# A nanobody against beta-hydroxyacyl-ACP dehydratase

An arginine stands out from a helix on the target, beta-hydroxyacyl-ACP dehydratase from Betaproteobacteria, placing a positive charge between an exposed strand and a histidine-bearing loop. The structures and outcomes described here all come from computation, and none has been checked by experiment.

Target sequence: MTRISFTFEADHPAFAGHFPGRPIVPGVQLLDRVEKIAEFECGPCELKVAKFLSPAGPGELLDLEYSVEDGLLSFEIRCGDRRIATGRFSSRTS

Starting nanobody: EVQLVESGGGLVEAGGSLRLSCVASGLTVSTYDMAWFRQVPGQEREFVSHIEAYYGTRYYADSVKGRFTISRDNAKNAMYLQMNELKPDDTAVYYCAAGRVPGFRLLRAEGYDFWGQGTQVTVSS

Predicted complex (target, then binder):
């Protein structure tokens, strides 16, 4: 189980247009970064499942936990006790 | 020619604070993936923190989260590491590193192309 923390500061471009008065981190921004970790750990991979459980906002410290087993990366993103997203990437054999 | 120059290290008591600076020449810090690593003699370099090129998403090792803050100042072409609540286990040589896009190099020293010479941080108990 590997753990790393990350933040999107309020001036991060991801918040442009998402949404006036209610900035949230778009889910694709979360998945893109987990995918890059998965490609680094497992090589080329594909998303098998993703669930977005609650929104993440500017400046929040997000904790990513993941594990890799037989080319499968399973992950969860939390902010304190709040679950943000979970999912799984699987290594491709192409 | 690329140069990365760290400064701001020193001796500090546990619980204290330091701010490390990394001033770059030959590259623009906002367009590179920039990172801090640290090393204790006889051990591999350990990831501390990373700030993404362009967008500036900030990453922290679990051991420093909530205590350390990475930032950059584009006008000064510099990157910083604010280190609060320092512990004896934070004692190490701290290195500034830069990686060329494209690519995510978050946790591995091998993913970075340019390195500074290091600055010593010593935390006494």

Numbering is sequential along each chain. At the start, the nanobody's CDR2 surrounds that arginine, target Arg33, and the backbones of binder Arg58 and Tyr60 hydrogen-bond to target Thr7 and Ser5. CDR3 reaches target Ile4, Ile37 and Phe40. Each step makes substitutions in the parent, the best nanobody so far, and is compared with it.

## Step 1: T57L/R58L

In CDR2, Thr57 rests against target Phe8 and Arg33 and hydrogen-bonds to His12 and Arg33, while binder Arg58 forms a salt bridge with target Glu9. Replacing both with leucine is expected to reduce affinity. The variant has no reliable placement, possibly because leucine can supply neither those side-chain hydrogen bonds nor the charge.

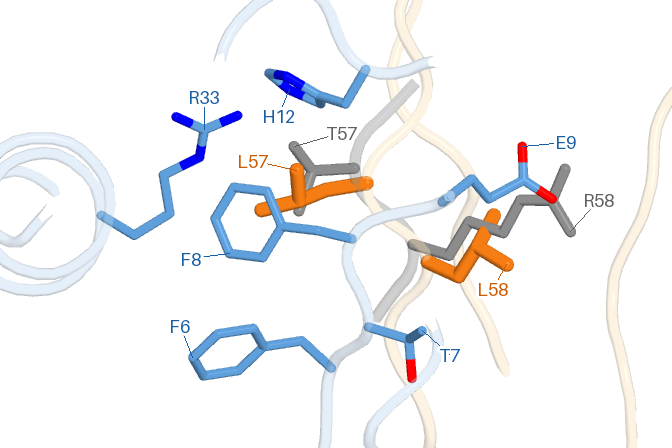
T57L/R58L near target Phe8, Glu9, His12 and Arg33, with old side chains gray, new ones orange and target residues blue. Dashes in these pictures mark polar contacts in a single prediction; the description keeps to bonds found in a majority of the models.

## Step 2: T57V/R58K/G103R

The same CDR2 pair becomes valine and lysine, and Gly103, a CDR3 residue without steady target contact, becomes arginine. This variant is predicted to bind better and becomes the parent. Val57 trades threonine's hydrogen bonds for contact with target Phe6 and Phe8, which plausibly suits a nonpolar residue of similar shape. Binder Lys58 keeps the backbone bond and salt bridge, while Arg103 finds no lasting partner.

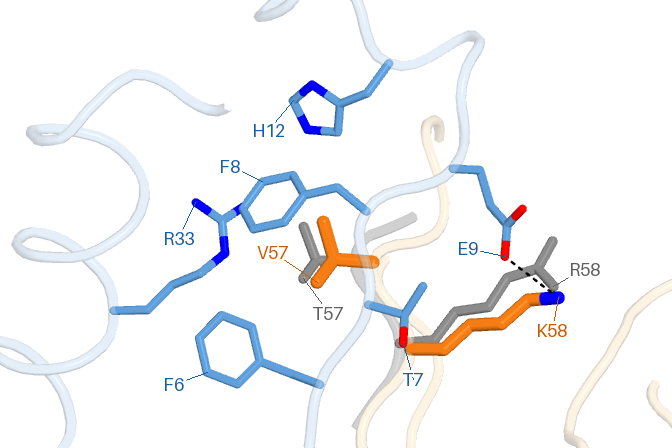
T57V/R58K beside target Phe6, Thr7, Phe8 and Glu9.

## Step 3: Y55D/P102K/R105G

Tyr55 in CDR2 lies against target His12 and Pro13. In CDR3, Pro102 has no steady contact and Arg105 leans on target Phe40. Together the substitutions are expected to enhance affinity, and all are carried forward. Asp55 stays against His12 and adds a salt bridge to target Arg33, the likeliest source of the gain, although binder Tyr59 loses a hydrogen bond to that arginine. Lys102 and Gly105 make little or no contact.

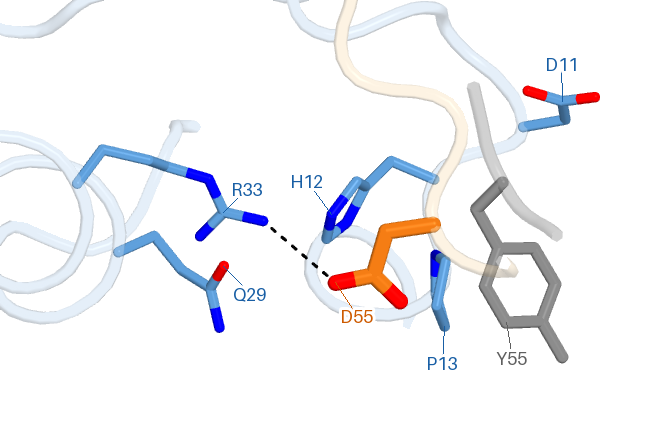
Y55D near target His12, Pro13 and Arg33.

## Step 4: Y59M/R103H/L106W

Tyr59 in CDR2 covers target Ile4 and Phe6. Binder Arg103 has no steady partner, and Leu106 only grazes target Ile4. The variant is predicted to bind much more weakly. Met59 touches Phe6 and Arg33 but leaves Ile4, Trp106 reaches target Arg33 and Lys36, and His103 brushes Phe40. Losing the ring at 59 may cost more than these contacts return.

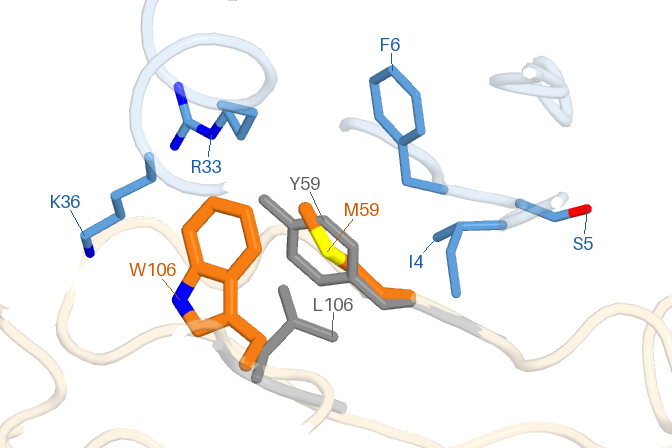
Y59M/L106W with target Ile4, Phe6, Arg33 and Lys36.

## Step 5: E52R/Y59L/L106Y

Glu52 in CDR2 forms a salt bridge with target Arg33, and it changes here along with binder Tyr59, over target Ile4 and Phe6, and the lightly engaged Leu106. The combination is expected to hurt badly, and no convincing complex emerges. Arginine at 52 would face another positive charge, a likely penalty on top of the missing ring at 59.

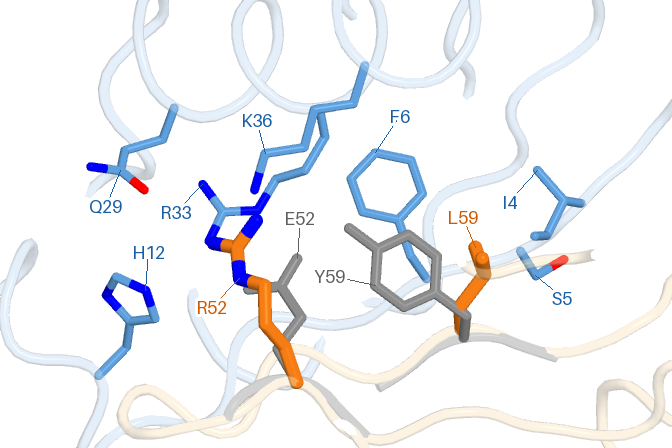
E52R/Y59L laid onto the parent's pose, near target Ile4, Phe6 and Arg33.

## Step 6: F104P/L106F

Both CDR3 residues sit at the margin of the parent's interface, Phe104 skimming target Phe40 and Leu106 skimming Ile4. The new pair is predicted to bind more tightly, making this the parent. Pro104 meets target Lys36, Glu39 and Phe40, Phe106 meets Lys36 and Ile37, and binder Leu107 gains Ile37, though Val57 loses target Phe6. Proline may hold the loop in a shape that sets its hydrophobic side chains against the helix.

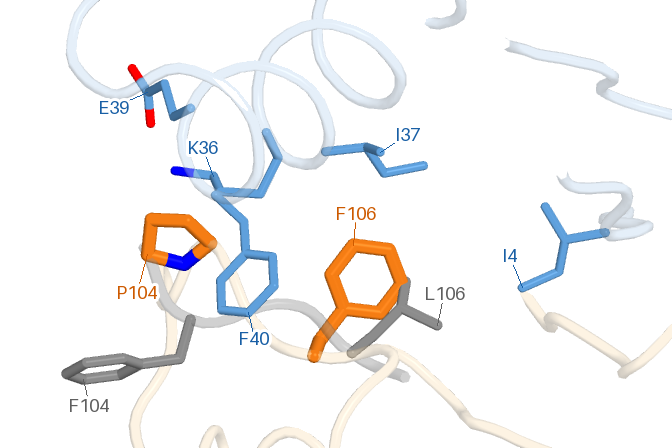
F104P/L106F along target Lys36, Ile37, Glu39 and Phe40.

## Step 7: Y59N/R108S

Binder Tyr59 spans target Ile4 and Phe6, and Arg108 in CDR3 lies against target Phe40. Short polar replacements are expected to reduce affinity sharply. The binding mode becomes uncertain, perhaps because neither asparagine nor serine can cover these nonpolar surfaces.

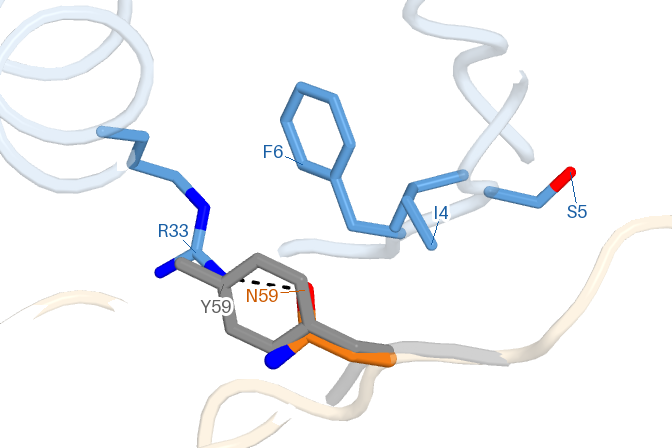
Y59N near target Ile4, Phe6 and Arg33.

## Step 8: V57Y/G105L/F106V

Binder Val57 touches target Phe8, Gly105 just reaches Phe40, and Phe106 rests on Lys36 and Ile37. Binding is predicted to be far worse with these substitutions, and the nanobody is not placed with confidence. Tyrosine may be too large for position 57, while valine at 106 offers the helix less surface.

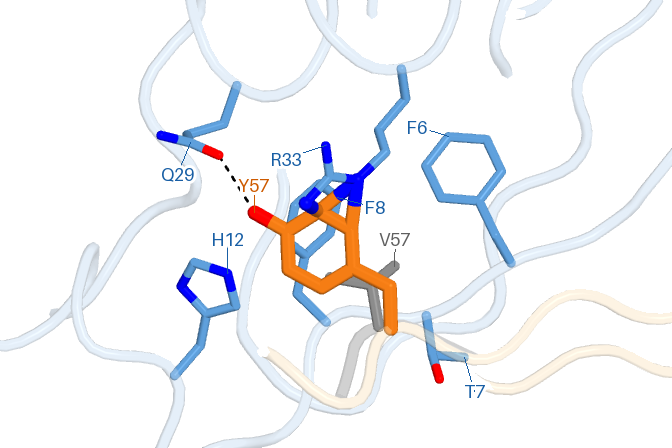
V57Y among target Phe6, Phe8, His12 and Arg33.

## Step 9: V57S/P104G

These substitutions remove binder Val57 from target Phe8 and Pro104 from target Lys36, Glu39 and Phe40. They are expected to hurt considerably. Binder Ser57 and Tyr59 hydrogen-bond to target Arg33, and Glu52 gains a salt bridge to target Lys36. However, Gly104 only skims the helix, and binder Phe106 and Leu107 lose their hold on it. The added polar bonds apparently cannot compensate for the lost packing.

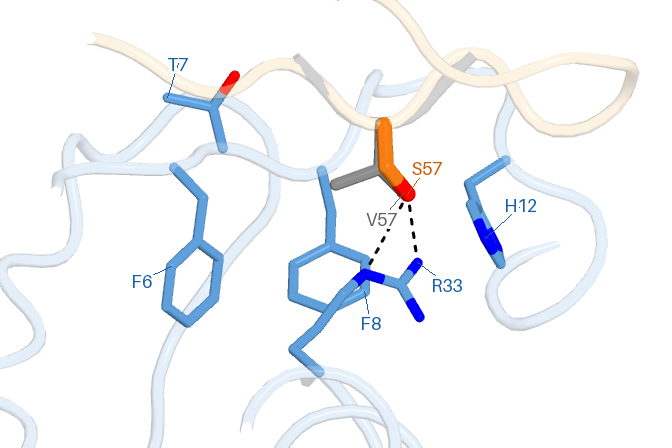
V57S near target Phe8 and Arg33.

## Step 10: E52Q/V57L/F106I

The parent uses Glu52 to pair with target Arg33, Val57 to contact Phe8, and Phe106 to cover Lys36 and Ile37. The variant is predicted to bind far more weakly and has no dependable pose. Glutamine removes the charge, and leucine, as in step 1, may fit poorly at 57, but the effects cannot be separated.

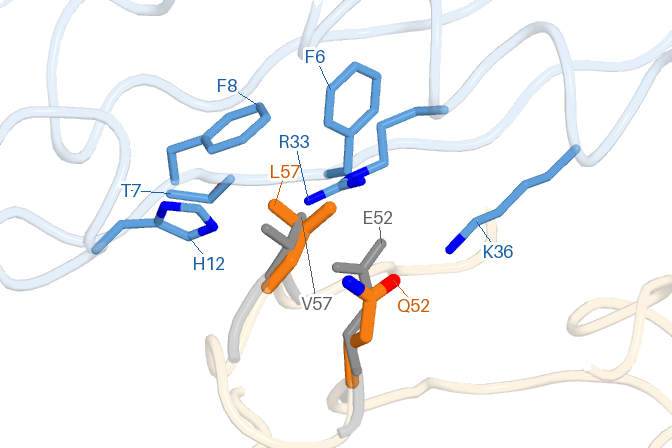
E52Q/V57L with target Phe8, His12 and Arg33.

## Step 11: E52D/D55Y/G105R

Binder Glu52 and Asp55 both pair with target Arg33, and Asp55 also hydrogen-bonds to His12. Gly105 makes only glancing contact with target Phe40. Shortening the first and restoring the starting residues at the other two is expected to reduce affinity greatly. Asp52 keeps its salt bridge, Tyr55 returns to target His12 and Pro13, and Arg105 adds little, while binder Leu107 loses target Ile37. Giving up the acid at 55 probably contributes.

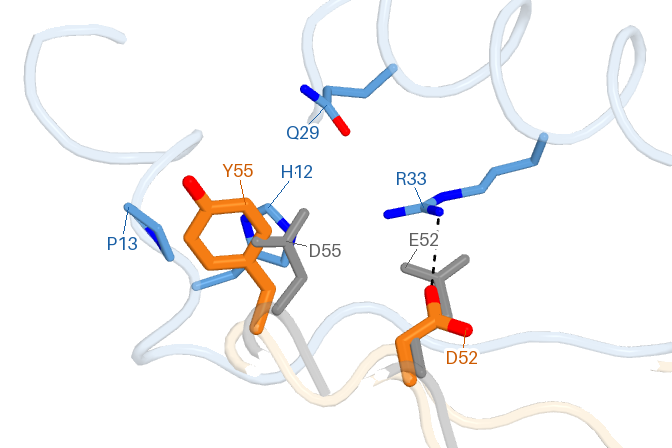
E52D/D55Y around target His12, Pro13 and Arg33.

## Step 12: G105R/L107N

Gly105 sits at the edge of target Phe40, and binder Leu107 bridges target Ile4 and Ile37. Much weaker binding is predicted for this pair. Arg105 gains Phe40, but Asn107 retains only Ile4. Binder Phe47, Pro104 and Phe106 also lose contacts, although Phe106 picks up Ile4. A polar amide seems a poor match for the space between the isoleucines.

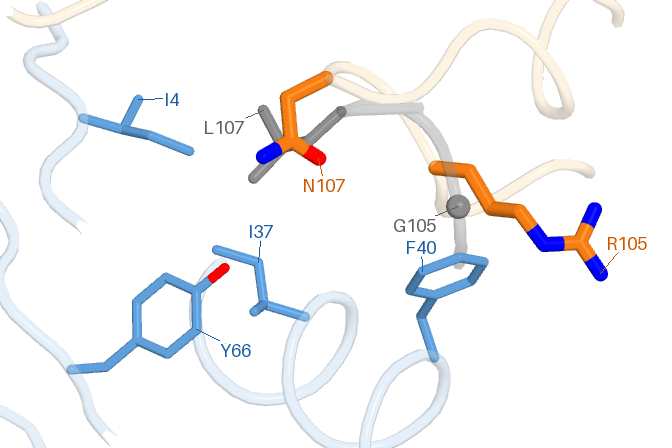
G105R/L107N with target Ile4, Ile37 and Phe40.

## Step 13: Y59F/K102Q

Binder Tyr59, against target Ile4 and Phe6, loses its hydroxyl, and Lys102, which grazes target Lys36, loses its charge. Predicted affinity is essentially unchanged, so the parent stays. Phe59 keeps both contacts and adds target Arg33, while Gln102 has no steady partner and binder Pro104 slips off Lys36. The ring at 59 appears to matter more than its hydroxyl.

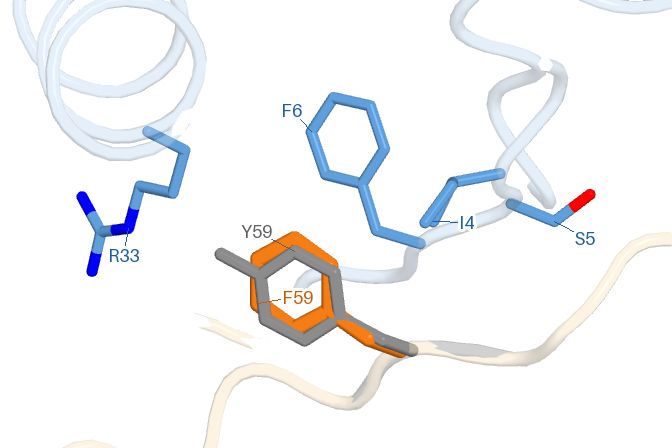
Y59F against target Ile4, Phe6 and Arg33.

## Step 14: D55L/L107I/R108Y

Binder Asp55 bonds to target His12 and Arg33, Leu107 touches Ile4 and Ile37, and Arg108 touches Phe40. Replacing all three is expected to hurt substantially. Ile107 and Tyr108 preserve those contacts, and Tyr108 adds hydrogen bonds to target Glu41 and Tyr66. Leu55 rests on His12 and Pro13 without any polar bond, which again suggests that the aspartate is valuable.

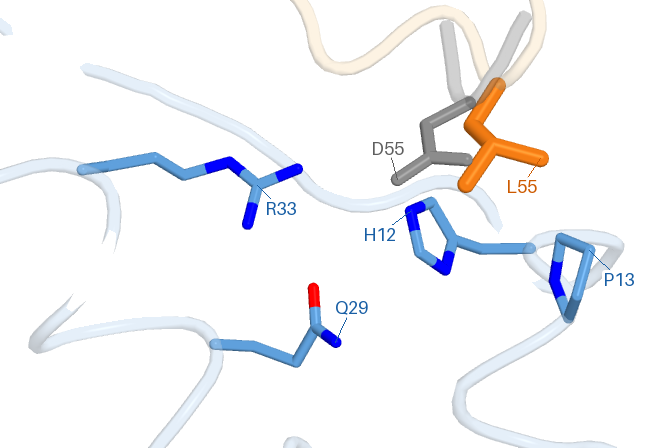
D55L near target His12, Pro13 and Arg33.

## Step 15: P104W/R108K

Binder Pro104 fits against target Lys36, Glu39 and Phe40, with Arg108 also on Phe40. This variant is predicted to bind worse. Lys108 keeps its contact, but Trp104 hardly reaches Phe40, binder Phe106 loses Lys36, and Leu107 loses target Ile37. As with glycine, replacing the proline seems to loosen the surrounding loop.

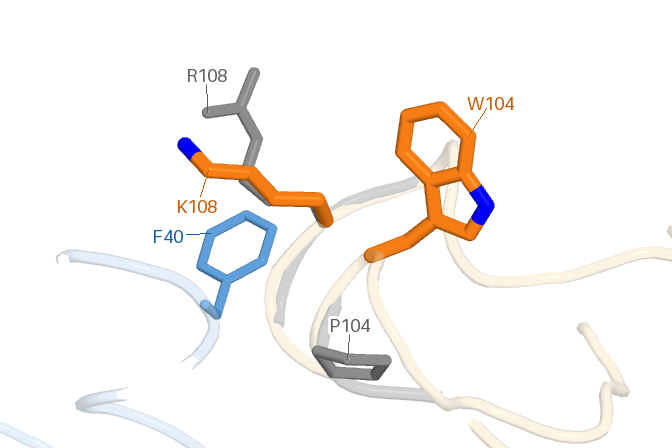
P104W/R108K beside target Phe40, with the old binder laid onto the new pose.

## Step 16: E52D/K58N/K102W

In the parent, Glu52 pairs with target Arg33, Lys58 pairs with Glu9, and Lys102 brushes Lys36. A large drop in affinity is expected from these substitutions. Asp52 still bridges to Arg33, and Trp102 makes no steady contact. Asn58 keeps the backbone bond to target Thr7 but offers Glu9 a hydrogen bond in place of a salt bridge. That lost charge may matter, as may the shorter acid shared with step 11.

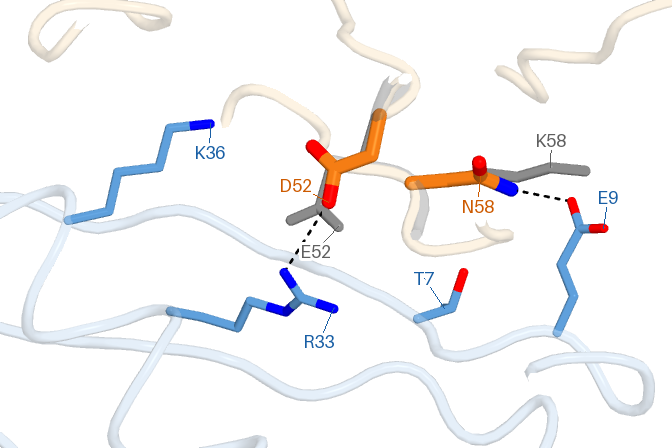
E52D/K58N with target Thr7, Glu9 and Arg33.

## Step 17: E52I/Y59F

Binder Glu52, partner of target Arg33, becomes isoleucine, and Tyr59, over target Ile4 and Phe6, becomes phenylalanine. The result is predicted to bind much worse. Ile52 touches Arg33 without balancing its charge, Phe59 behaves as before, and binder Phe106 loses target Lys36. Because Y59F is tolerated in step 13, the lost glutamate is the likely cause.

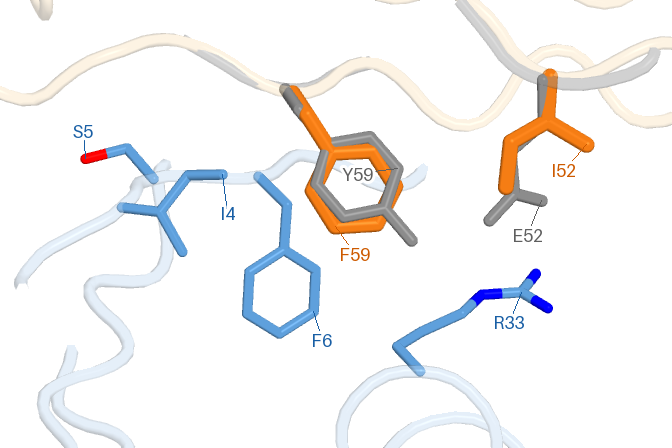
E52I/Y59F near target Ile4, Phe6 and Arg33.

## Step 18: D55F/Y59F/G105P

Binder Asp55 engages target His12 and Arg33, Tyr59 covers Ile4 and Phe6, and Gly105 skims Phe40. These substitutions are expected to reduce affinity. Phe55 lies on target His12 and Pro13 with no salt bridge, and Phe59 keeps its packing. Pro105 takes up Phe40 while binder Pro104 loses its helix contacts, so both the missing acid and a shifted loop may contribute.

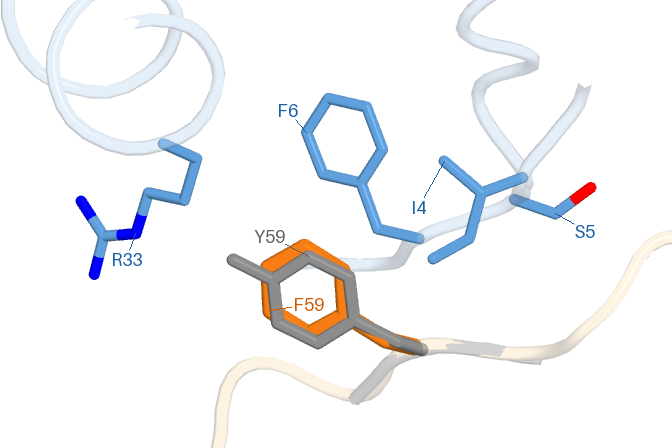
Y59F with target Ile4, Ser5, Phe6 and Arg33.

## What this target wants

The best design is the parent from step 6, carrying Y55D/T57V/R58K/P102K/G103R/F104P/R105G/L106F. It is predicted to bind far better than the starting nanobody, with a confidently modelled interface.

Final nanobody: EVQLVESGGGLVEAGGSLRLSCVASGLTVSTYDMAWFRQVPGQEREFVSHIEAYDGVKYYADSVKGRFTISRDNAKNAMYLQMNELKPDDTAVYYCAAGRVKRPGFLRAEGYDFWGQGTQVTVSS

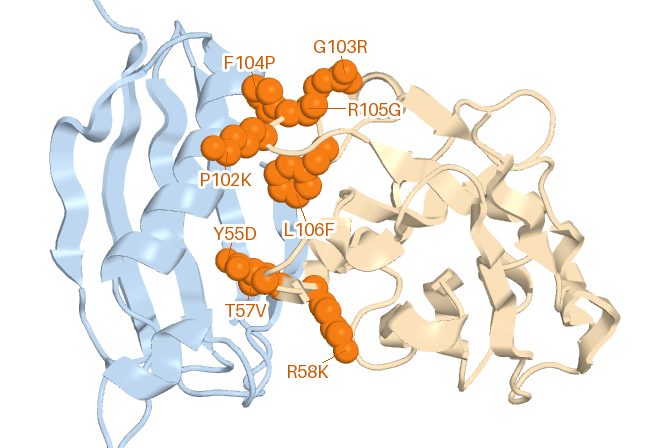
The whole final complex, with the target pale blue, the binder pale orange and side chains that differ from the start as orange spheres.

Because every step changes several residues, preferences at single positions are inferences. The predictions favor two acids around target Arg33: glutamate at binder position 52 and aspartate at 55, which also bonds to target His12. Along the target's strand and adjoining loop, they favor a small branched residue such as valine at 57 against Phe8, a positive charge at 58 for Glu9, and an aromatic ring at 59 over Ile4 and Phe6. Backbone bonds from binder Lys58 and Tyr60 align this edge, supported by framework Phe47, Asp62 and Lys65, which are never varied.

On the target helix, the predictions favor proline at binder position 104, phenylalanine at 106 and leucine at 107, covering target Lys36, Ile37 and Phe40, with binder Arg108 alongside. Positions 102 and 103 contribute little direct contact. Changes to avoid include removing either acid, shortening Glu52, enlarging Val57, losing the ring at 59, and trading hydrophobic packing for extra polar bonds.